Interviewer: How does a small protein grip a surface where exposed hydrophobic side chains and backbone sit beside a cluster of arginines? That is the problem posed by this site on a putative Holliday junction resolvase from a viral metagenome.

The target sequence is: MASKYSQGRAFEWKVRDDLRSKGYDVGRTAGSKSPIDLFAVPRTGTGLLFVQCKLGSMSKAEKIVFYQFSTRAGADCLLATRRKEGRKYVIVYERIVFTGEAVECKISGRLTGPSKM

The starting minibinder, of 93 residues, is: QESKAEQRRRVRALKRAKLVLLELAKFVVEDDQSEEEQKALAEMKRVVRKIDENENSGAAEELLREARRVKFKFLRVLFGIDEEEERAEKALQ

Predicted complex (target, then binder):
């Protein structure tokens, strides 16, 4: 059986590859306590995504901290989870907003750039 | 024969690219910079100057590509994992 750590890392790879297929250059972060798992830059246009990948859920407090960190860098704050559809999982992306709410979105390579202040 | 609308879109894209680079530069702590951080910051600053000098230039695509490259390189310096380690992980798939 794959470990919890191994399963989480495998999901990060899947999200990384999915974003790459959608027109992003993507890197994984170093460090066990980094507030983000991935950073992504679109190959066309402008913008920056900070991404956390969760097999489980993210608390509202965690979402607010993640949003605040992402805003500091001018990055869109993206939560990647998965949803079972039939016998397979699909990746679900949610954009986190300043309230800590998460709104499902689609990735097209055209997400807006840094924070709208 | 670029329209005025296309020219405005190009200028806005360059301005956004510049602003993102400037925001990222704030992550570097001036008195604790590594040599890699110093190099990456200098490269980002050079691209910002090129954008300022060529705001209405027909070379916008090249500048946007350059801005994306330095942005990604800087993120790898700040946060990225070792490329050798990542390649080893991929080899296990």
């Amino acid at each position: 059986m794959a470990s919890k750590y191994s399963q989480g890392r495998a999901f990060e790879w899947k999200v990384r590859d999915d974003l790459r297929s959608k027109g992003y250059d993507v890197g994984r972060t170093a460090g066990s306590k980094s507030p983000i798992d991935l950073f992504a830059v679109p190959r066309t246009g402008t913008g920056l995504l900070f991404v956390q990948c969760k097999l489980g859920s993210m608390s509202k407090a965690e979402k607010i901290v993640f949003y605040q960190f992402s805003t500091r860098a001018g990055a869109d704050c993206l939560l990647a989870t998965r949803r079972k559809e039939g016998r397979k999982y699909v990746i679900v992306y949610e954009r986190i907003v300043f309230t800590g709410e998460a709104v499902e979105c689609k990735i097209s390579g055209r997400l807006t750039g840094p924070s709208k202040m | 024969q670029e329209s005025k609308a296309e020219q405005r879109r190009r200028v806005r894209a360059l301005k956004r690219a510049k602003l993102v680079l400037l925001e990222l530069a704030k992550f570097v702590v001036e008195d604790d910079q590594s040599e890699e951080e110093q190099k990456a910051l200098a490269e980002m600053k050079r691209v910002v100057r090129k954008i300022d000098e060529n705001e209405n230039s027909g070379a916008a695509e090249e500048l946007l590509r350059e801005a994306r490259r330095v942005k990604f390189k800087f993120l790898r310096v700040l946060f990225g994992i070792d490329e050798e380690e990542e390649r080893a992980e991929k080899a296990l798939q």

Designer: All the structures and outcomes here are computed, and none comes from an assay. The binder's third helix lies across the target's strands, with its first helix alongside. A loop then leads to the fourth helix, which faces the arginines.

Interviewer: Round 1 makes the binder mutations Phe72Lys/Glu89Leu. What do they replace?

Designer: Phe72, in the third helix, covers target Asp25, Val26, Gly27, Phe39 and Val41. Glu89, in the fourth, pairs with target Arg9 and Arg28. The change is predicted to destabilize the complex severely, and no reliable pose emerges. Placing a charge on that hydrophobic patch is a plausible cause, though neither mutation is isolated.

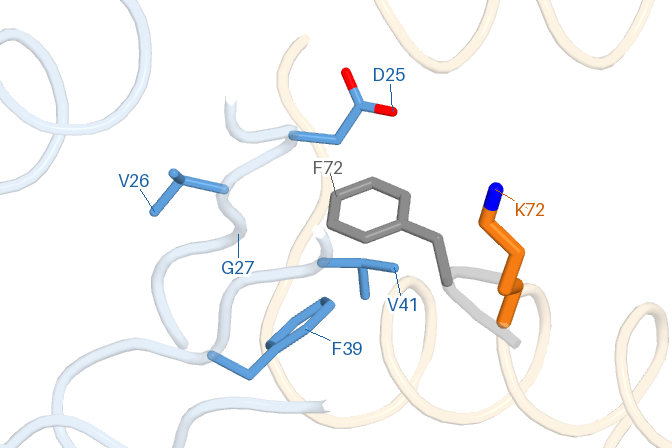
Phe72Lys near target Phe39 and Val41, with the old side chain gray, the new one orange and target residues blue. Each close-up shows one of several predicted models, with close polar atoms joined by dashes; only those that persist from model to model count as bonds in the text.

Interviewer: Round 2 tries Ile81Val/Glu89Ile on the starting design.

Designer: Ile81, in the loop, touches target Arg28, Thr29 and Ala30, sharing a backbone hydrogen bond with Arg28, while Glu89 has its two salt bridges. The pair is predicted to boost binding and becomes the running best. Val81 meets target Phe39, Ile89 only grazes the surface, and binder Glu85 gains salt bridges to target Arg16 and Arg20. The loop and fourth helix may settle more comfortably, but neither mutation can be credited alone.

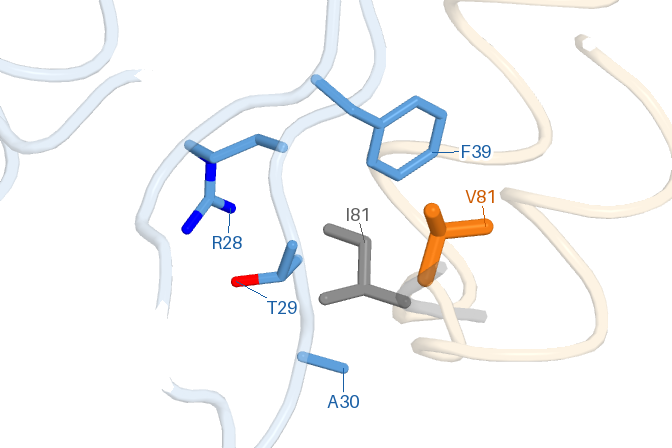
Ile81Val beside target Arg28, Thr29, Ala30 and Phe39.

Interviewer: What about Phe72Ile in round 3?

Designer: It removes the ring spanning the target's strands and is computed to be highly unfavorable. Isoleucine reaches only target Asp25 and Val41, and binder Phe79 loses target Phe39. Hydrophobicity alone apparently cannot replace a broad, flat ring.

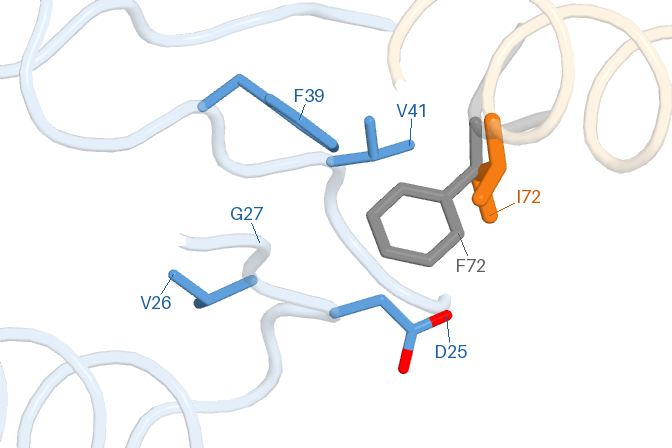
Phe72Ile with target Asp25, Phe39 and Val41.

Interviewer: Round 4 combines Arg16Asn/Leu24Val/Glu85Arg.

Designer: In the first helix, binder Arg16 touches target Thr46 and binder Leu24 touches target Leu48. Glu85 pairs with target Arg16 and Arg20. The combination is predicted to diminish binding sharply. Asn16 and Arg85 hold no steady contact, and Val24 shifts to target Ala73. Repulsion between Arg85 and the target's arginines probably contributes.

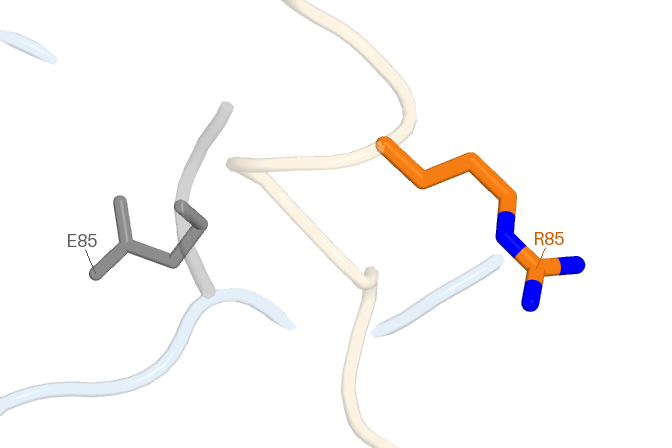
Glu85Arg, with the old binder laid onto the new pose and no target residue near enough to draw.

Interviewer: And Leu92Gln, in round 5?

Designer: Leu92, in the fourth helix, rests against target Arg20. The swap is predicted to be neutral and is not kept. Glutamine hydrogen-bonds to that arginine and touches target Asp25, perhaps just repaying the cost of taking an amide out of water.

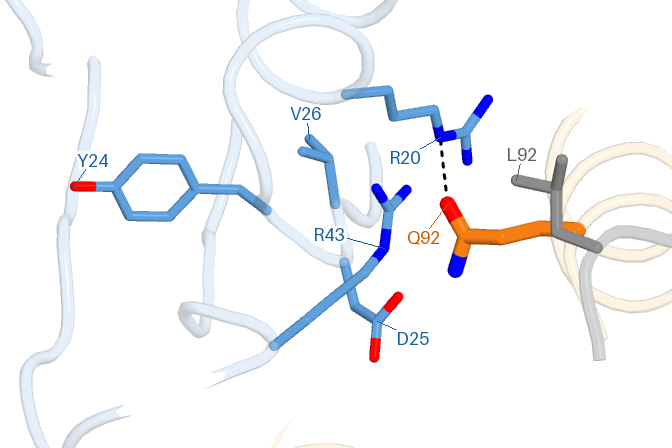
Leu92Gln near target Arg20 and Asp25.

Interviewer: Round 6 is Phe72Val.

Designer: Trading the ring on the strands for valine is predicted to be strongly deleterious. Val72 touches only target Val41, and binder Arg76 and Phe79 both lose target Phe39. Like isoleucine, valine seems too small for the patch.

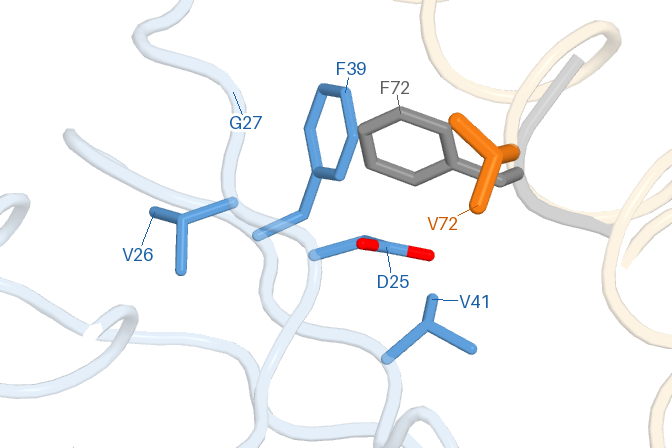
Phe72Val with target Val26, Phe39 and Val41.

Interviewer: What does Glu6Asp/Glu85Asp do in round 7?

Designer: Glu6, in the first helix, has no steady partner. Besides its salt bridges, Glu85 lies against target Gly27 and Arg28 and hydrogen-bonds to the latter's backbone. Shortening both is computed to be unfavorable. Asp6 stays off the target, while Asp85 keeps the polar contacts but loses Gly27. Reach may matter as well as charge, although an effect of Asp6 cannot be excluded.

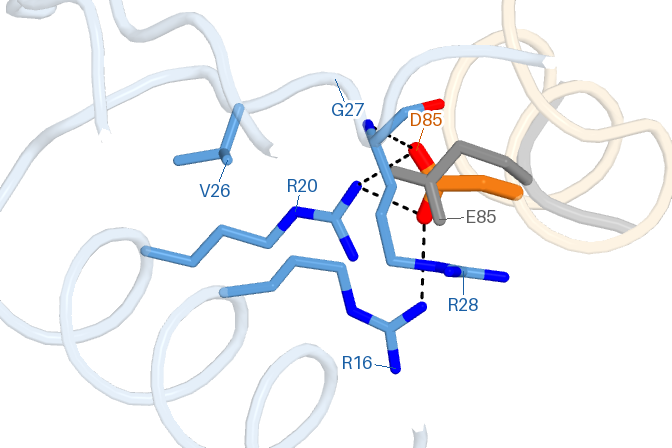
Glu85Asp among target Arg16, Arg20, Gly27 and Arg28.

Interviewer: Round 8 brings Arg9Tyr/Arg68Gln/Phe79His.

Designer: Binder Arg9, in the first helix, makes no lasting contact. In the third, Arg68 lies along target Val41, Arg43 and Thr44, and Phe79 nestles among target Thr29, Ile36, Phe39, Phe50 and Phe69. The trio is predicted to destabilize the complex greatly. Tyr9 finds no partner, Gln68 bonds to the target backbone at Gly45 instead of Arg43, and His79 misses Phe39 and Phe50. A more polar ring may suit that pocket poorly, but Gln68 could share the blame.

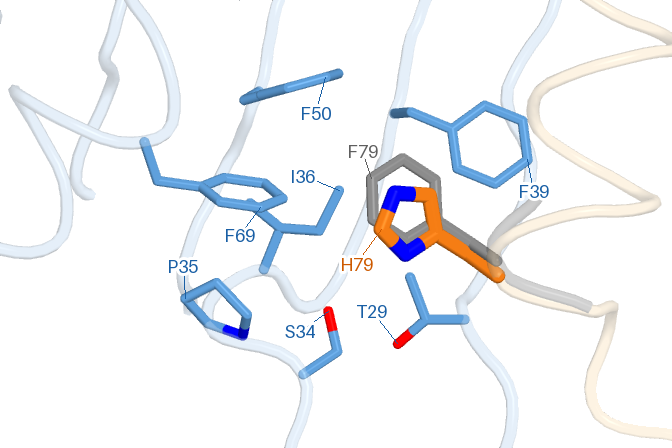
Phe79His with target Ile36, Phe39, Phe50 and Phe69.

Interviewer: How about Ala17His/Phe79Tyr/Glu85Asp in round 9?

Designer: Ala17, in the first helix, grazes target Thr46, Phe79 fills its pocket, and Glu85 faces the arginines. Binding is predicted to diminish steeply. His17 leans on Thr46, Tyr79 gains target Pro35 but loses Phe39 and Phe50, and Asp85 pairs with target Arg28 in place of Arg20. Tyrosine's hydroxyl may fit badly, though Asp85 also appears in the unfavorable round 7.

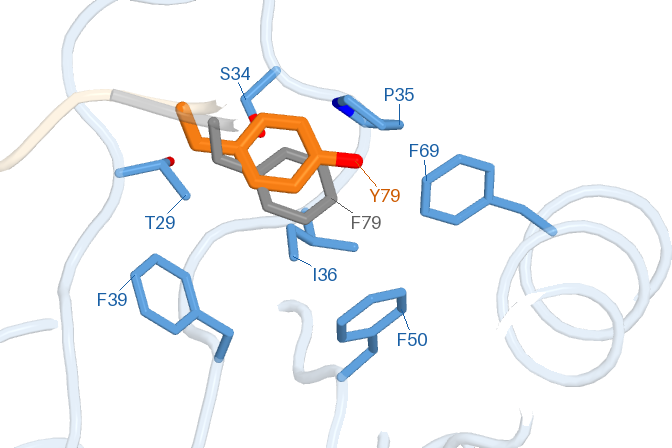
Phe79Tyr with target Pro35, Phe39 and Phe50.

Interviewer: Round 10 is Leu24Phe alone.

Designer: Leu24 sits on target Leu48, and enlarging it is predicted to be deleterious. The ring contacts target Ala73 instead, as valine does in round 4, suggesting that leucine's shape suits Leu48 better than either.

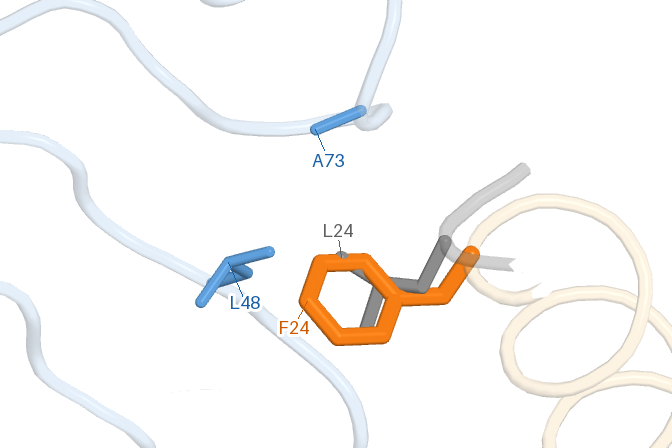
Leu24Phe beside target Leu48 and Ala73.

Interviewer: And Arg9Tyr/Phe79Asp/Glu85Thr, in round 11?

Designer: Binder Arg9 has no steady partner, but Phe79 occupies the hydrophobic pocket and Glu85 holds the arginines. The result is computed to be very unfavorable, with no dependable pose. A charge in the pocket and lost salt bridges could both be costly.

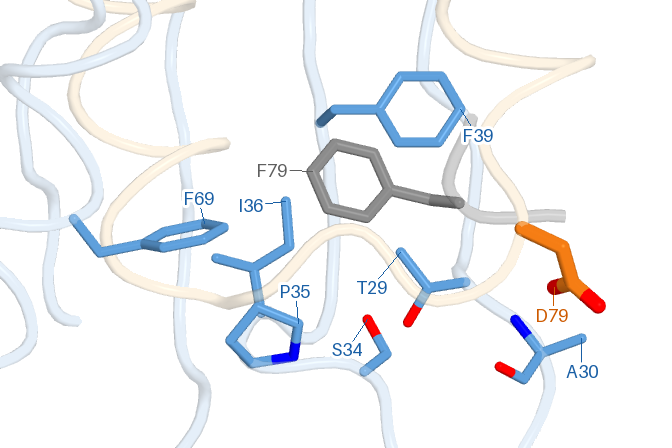
Phe79Asp laid onto the earlier design's pose, near target Ile36, Phe39 and Phe69.

Interviewer: Round 12 makes Glu85Phe.

Designer: This replaces the partner of target Arg16 and Arg20 and is predicted to destabilize the complex badly. The binder cannot be placed with confidence. As a single mutation, it supports the inference that this positive patch wants an acid.

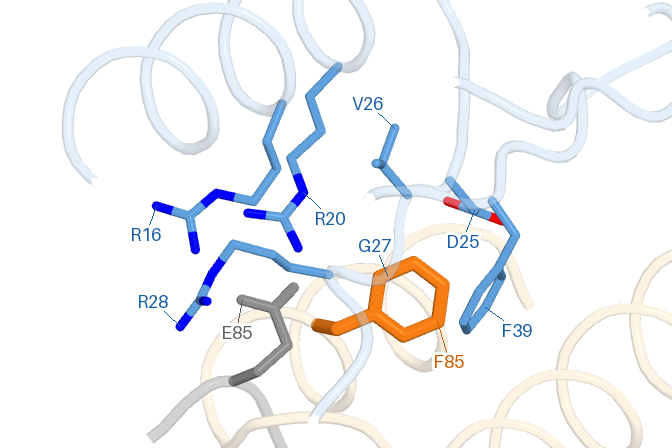
Glu85Phe laid onto the earlier design's pose, near target Arg16, Arg20 and Arg28.

Interviewer: What of Phe72Ile/Gly80Glu in round 13?

Designer: Phe72 covers the strands, and Gly80, in the loop, shares a backbone hydrogen bond with target Ala30. Changing both is predicted to be severely deleterious, leaving no trustworthy pose. Phe72Ile is very costly alone, so this says little about Gly80.

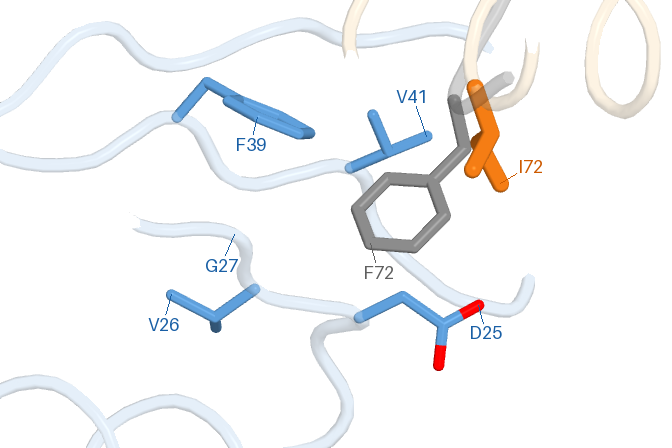
Phe72Ile near target Gly27, Phe39 and Val41.

Interviewer: Round 14 tries Arg76Met/Val81His/Leu92Ala.

Designer: Arg76, in the third helix, and Val81 both touch target Phe39, while Leu92 touches target Arg20. The set is predicted to leave binding about unchanged, so the round 2 design remains the running best. Met76 keeps Phe39, His81 makes a backbone hydrogen bond with target Arg28, and Ala92 loses contact. Gains and losses may cancel.

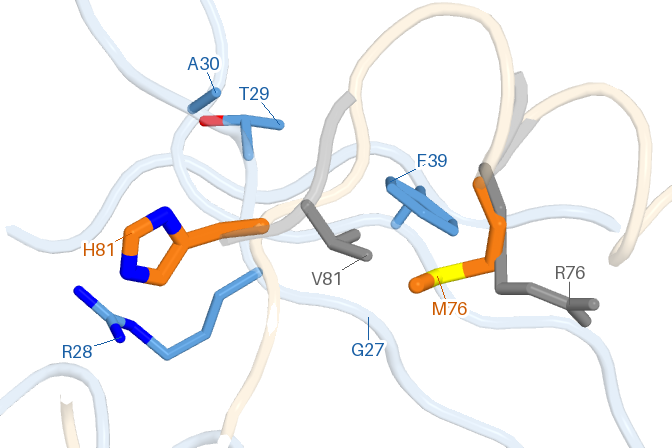
Val81His and Arg76Met with target Arg28, Ala30 and Phe39.

Interviewer: And Val20Gln, in round 15?

Designer: Val20, in the first helix, only brushes target Thr46, Leu48 and Ala73. The mutation is predicted to stabilize the complex and joins the running best. Glutamine lies against target Gly47 and hydrogen-bonds to the backbone of target Gly74. Its length and amide likely provide a contact that valine cannot make.

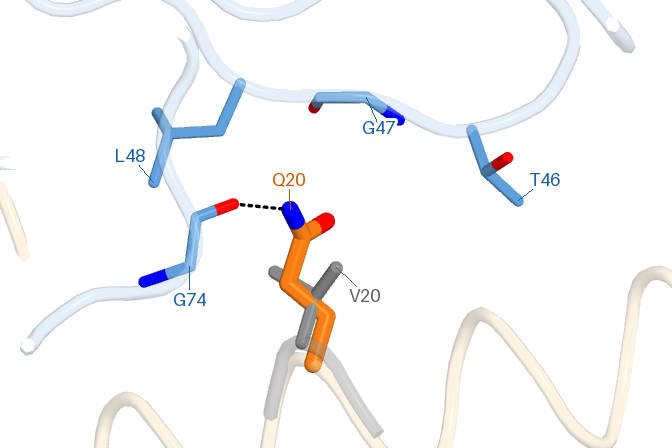
Val20Gln near target Gly47, Leu48 and Gly74.

Interviewer: Round 16 pairs Arg16Trp/Asp82Tyr.

Designer: Binder Arg16 now just skims target Thr46, as loop residue Asp82 does target Arg28. The pair is computed to be neutral and is dropped. Trp16 stays marginal, while Tyr82 settles against target Arg28, Thr29 and Ala30. The contacts do not explain why this brings no gain.

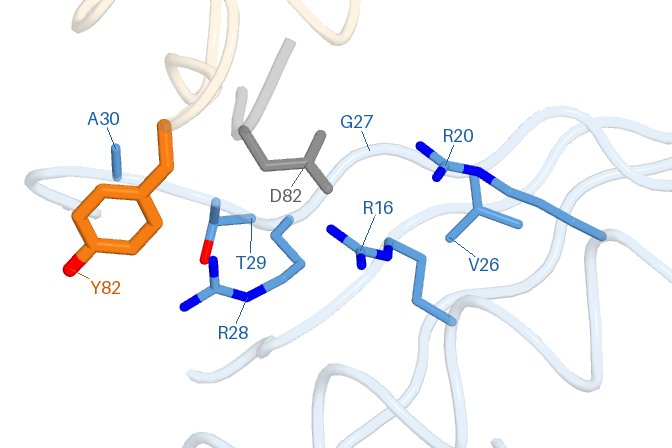
Asp82Tyr beside target Arg28, Thr29 and Ala30.

Interviewer: What happens with Arg16Ala/Arg76Met/Leu92Gln in round 17?

Designer: Binder Arg16 skims target Thr46, Arg76 touches target Phe39, and Leu92 now lacks a steady partner. Together the mutations are predicted to be beneficial, and all are carried forward. Ala16 and Met76 keep the old contacts, while Gln92 hydrogen-bonds to target Arg20 and the backbone of target Val26. Those bonds may help, as may shedding positive charge near an arginine-rich target. Still, Leu92Gln and Arg76Met each appear in an earlier neutral round, so no single mutation earns the credit.

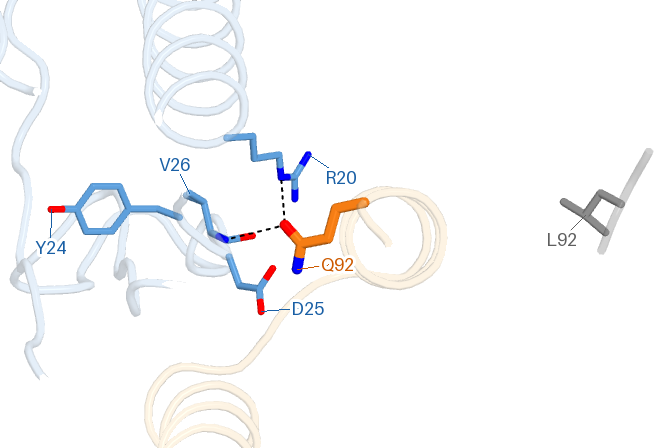
Leu92Gln near target Arg20, Asp25 and Val26, with the old binder laid onto the new pose.

Interviewer: Round 18 is Leu75Gly.

Designer: Leu75, in the third helix, presses against target Phe39 and Phe50. Removing its side chain is predicted to diminish binding. Glycine hardly reaches Phe39, and binder Phe79 loses target Ile36 and Phe39. A cavity and a more flexible helix are likely reasons.

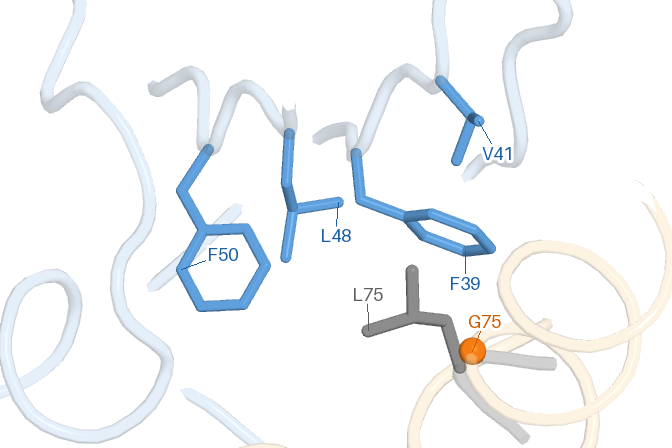
Leu75Gly with target Phe39 and Phe50.

Interviewer: Which design is best overall?

Designer: The one from round 17, carrying Arg16Ala/Val20Gln/Arg76Met/Ile81Val/Glu89Ile/Leu92Gln. It is computed to be far more favorable than the start, with a confidently modelled interface.

Its sequence is: QESKAEQRRRVRALKAAKLQLLELAKFVVEDDQSEEEQKALAEMKRVVRKIDENENSGAAEELLREARRVKFKFLMVLFGVDEEEERAIKAQQ

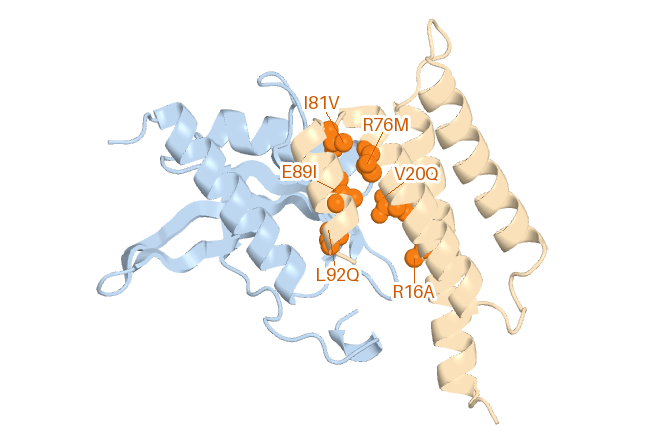
The whole final complex, with the target pale blue, the binder pale orange and side chains that differ from the start as orange spheres.

Interviewer: So what does this target want from a binder?

Designer: The predictions favor a hydrophobic center of binder Phe72, Leu75 and Phe79 around target Phe39, flanked by binder Leu24 on target Leu48. They favor glutamate at binder position 85, facing target Arg16, Arg20 and Arg28. At the edge they favor glutamine at position 20, which in the final design bonds to the backbone of target Ala73. Binder Arg68 and Gln92 also reach target backbone, though their individual value is less certain.

The predictions disfavor smaller side chains at binder positions 72 and 75, and phenylalanine at 24 or 85. From combined mutations only, they also argue against polar residues at 79 and a shortened or positive side chain at 85.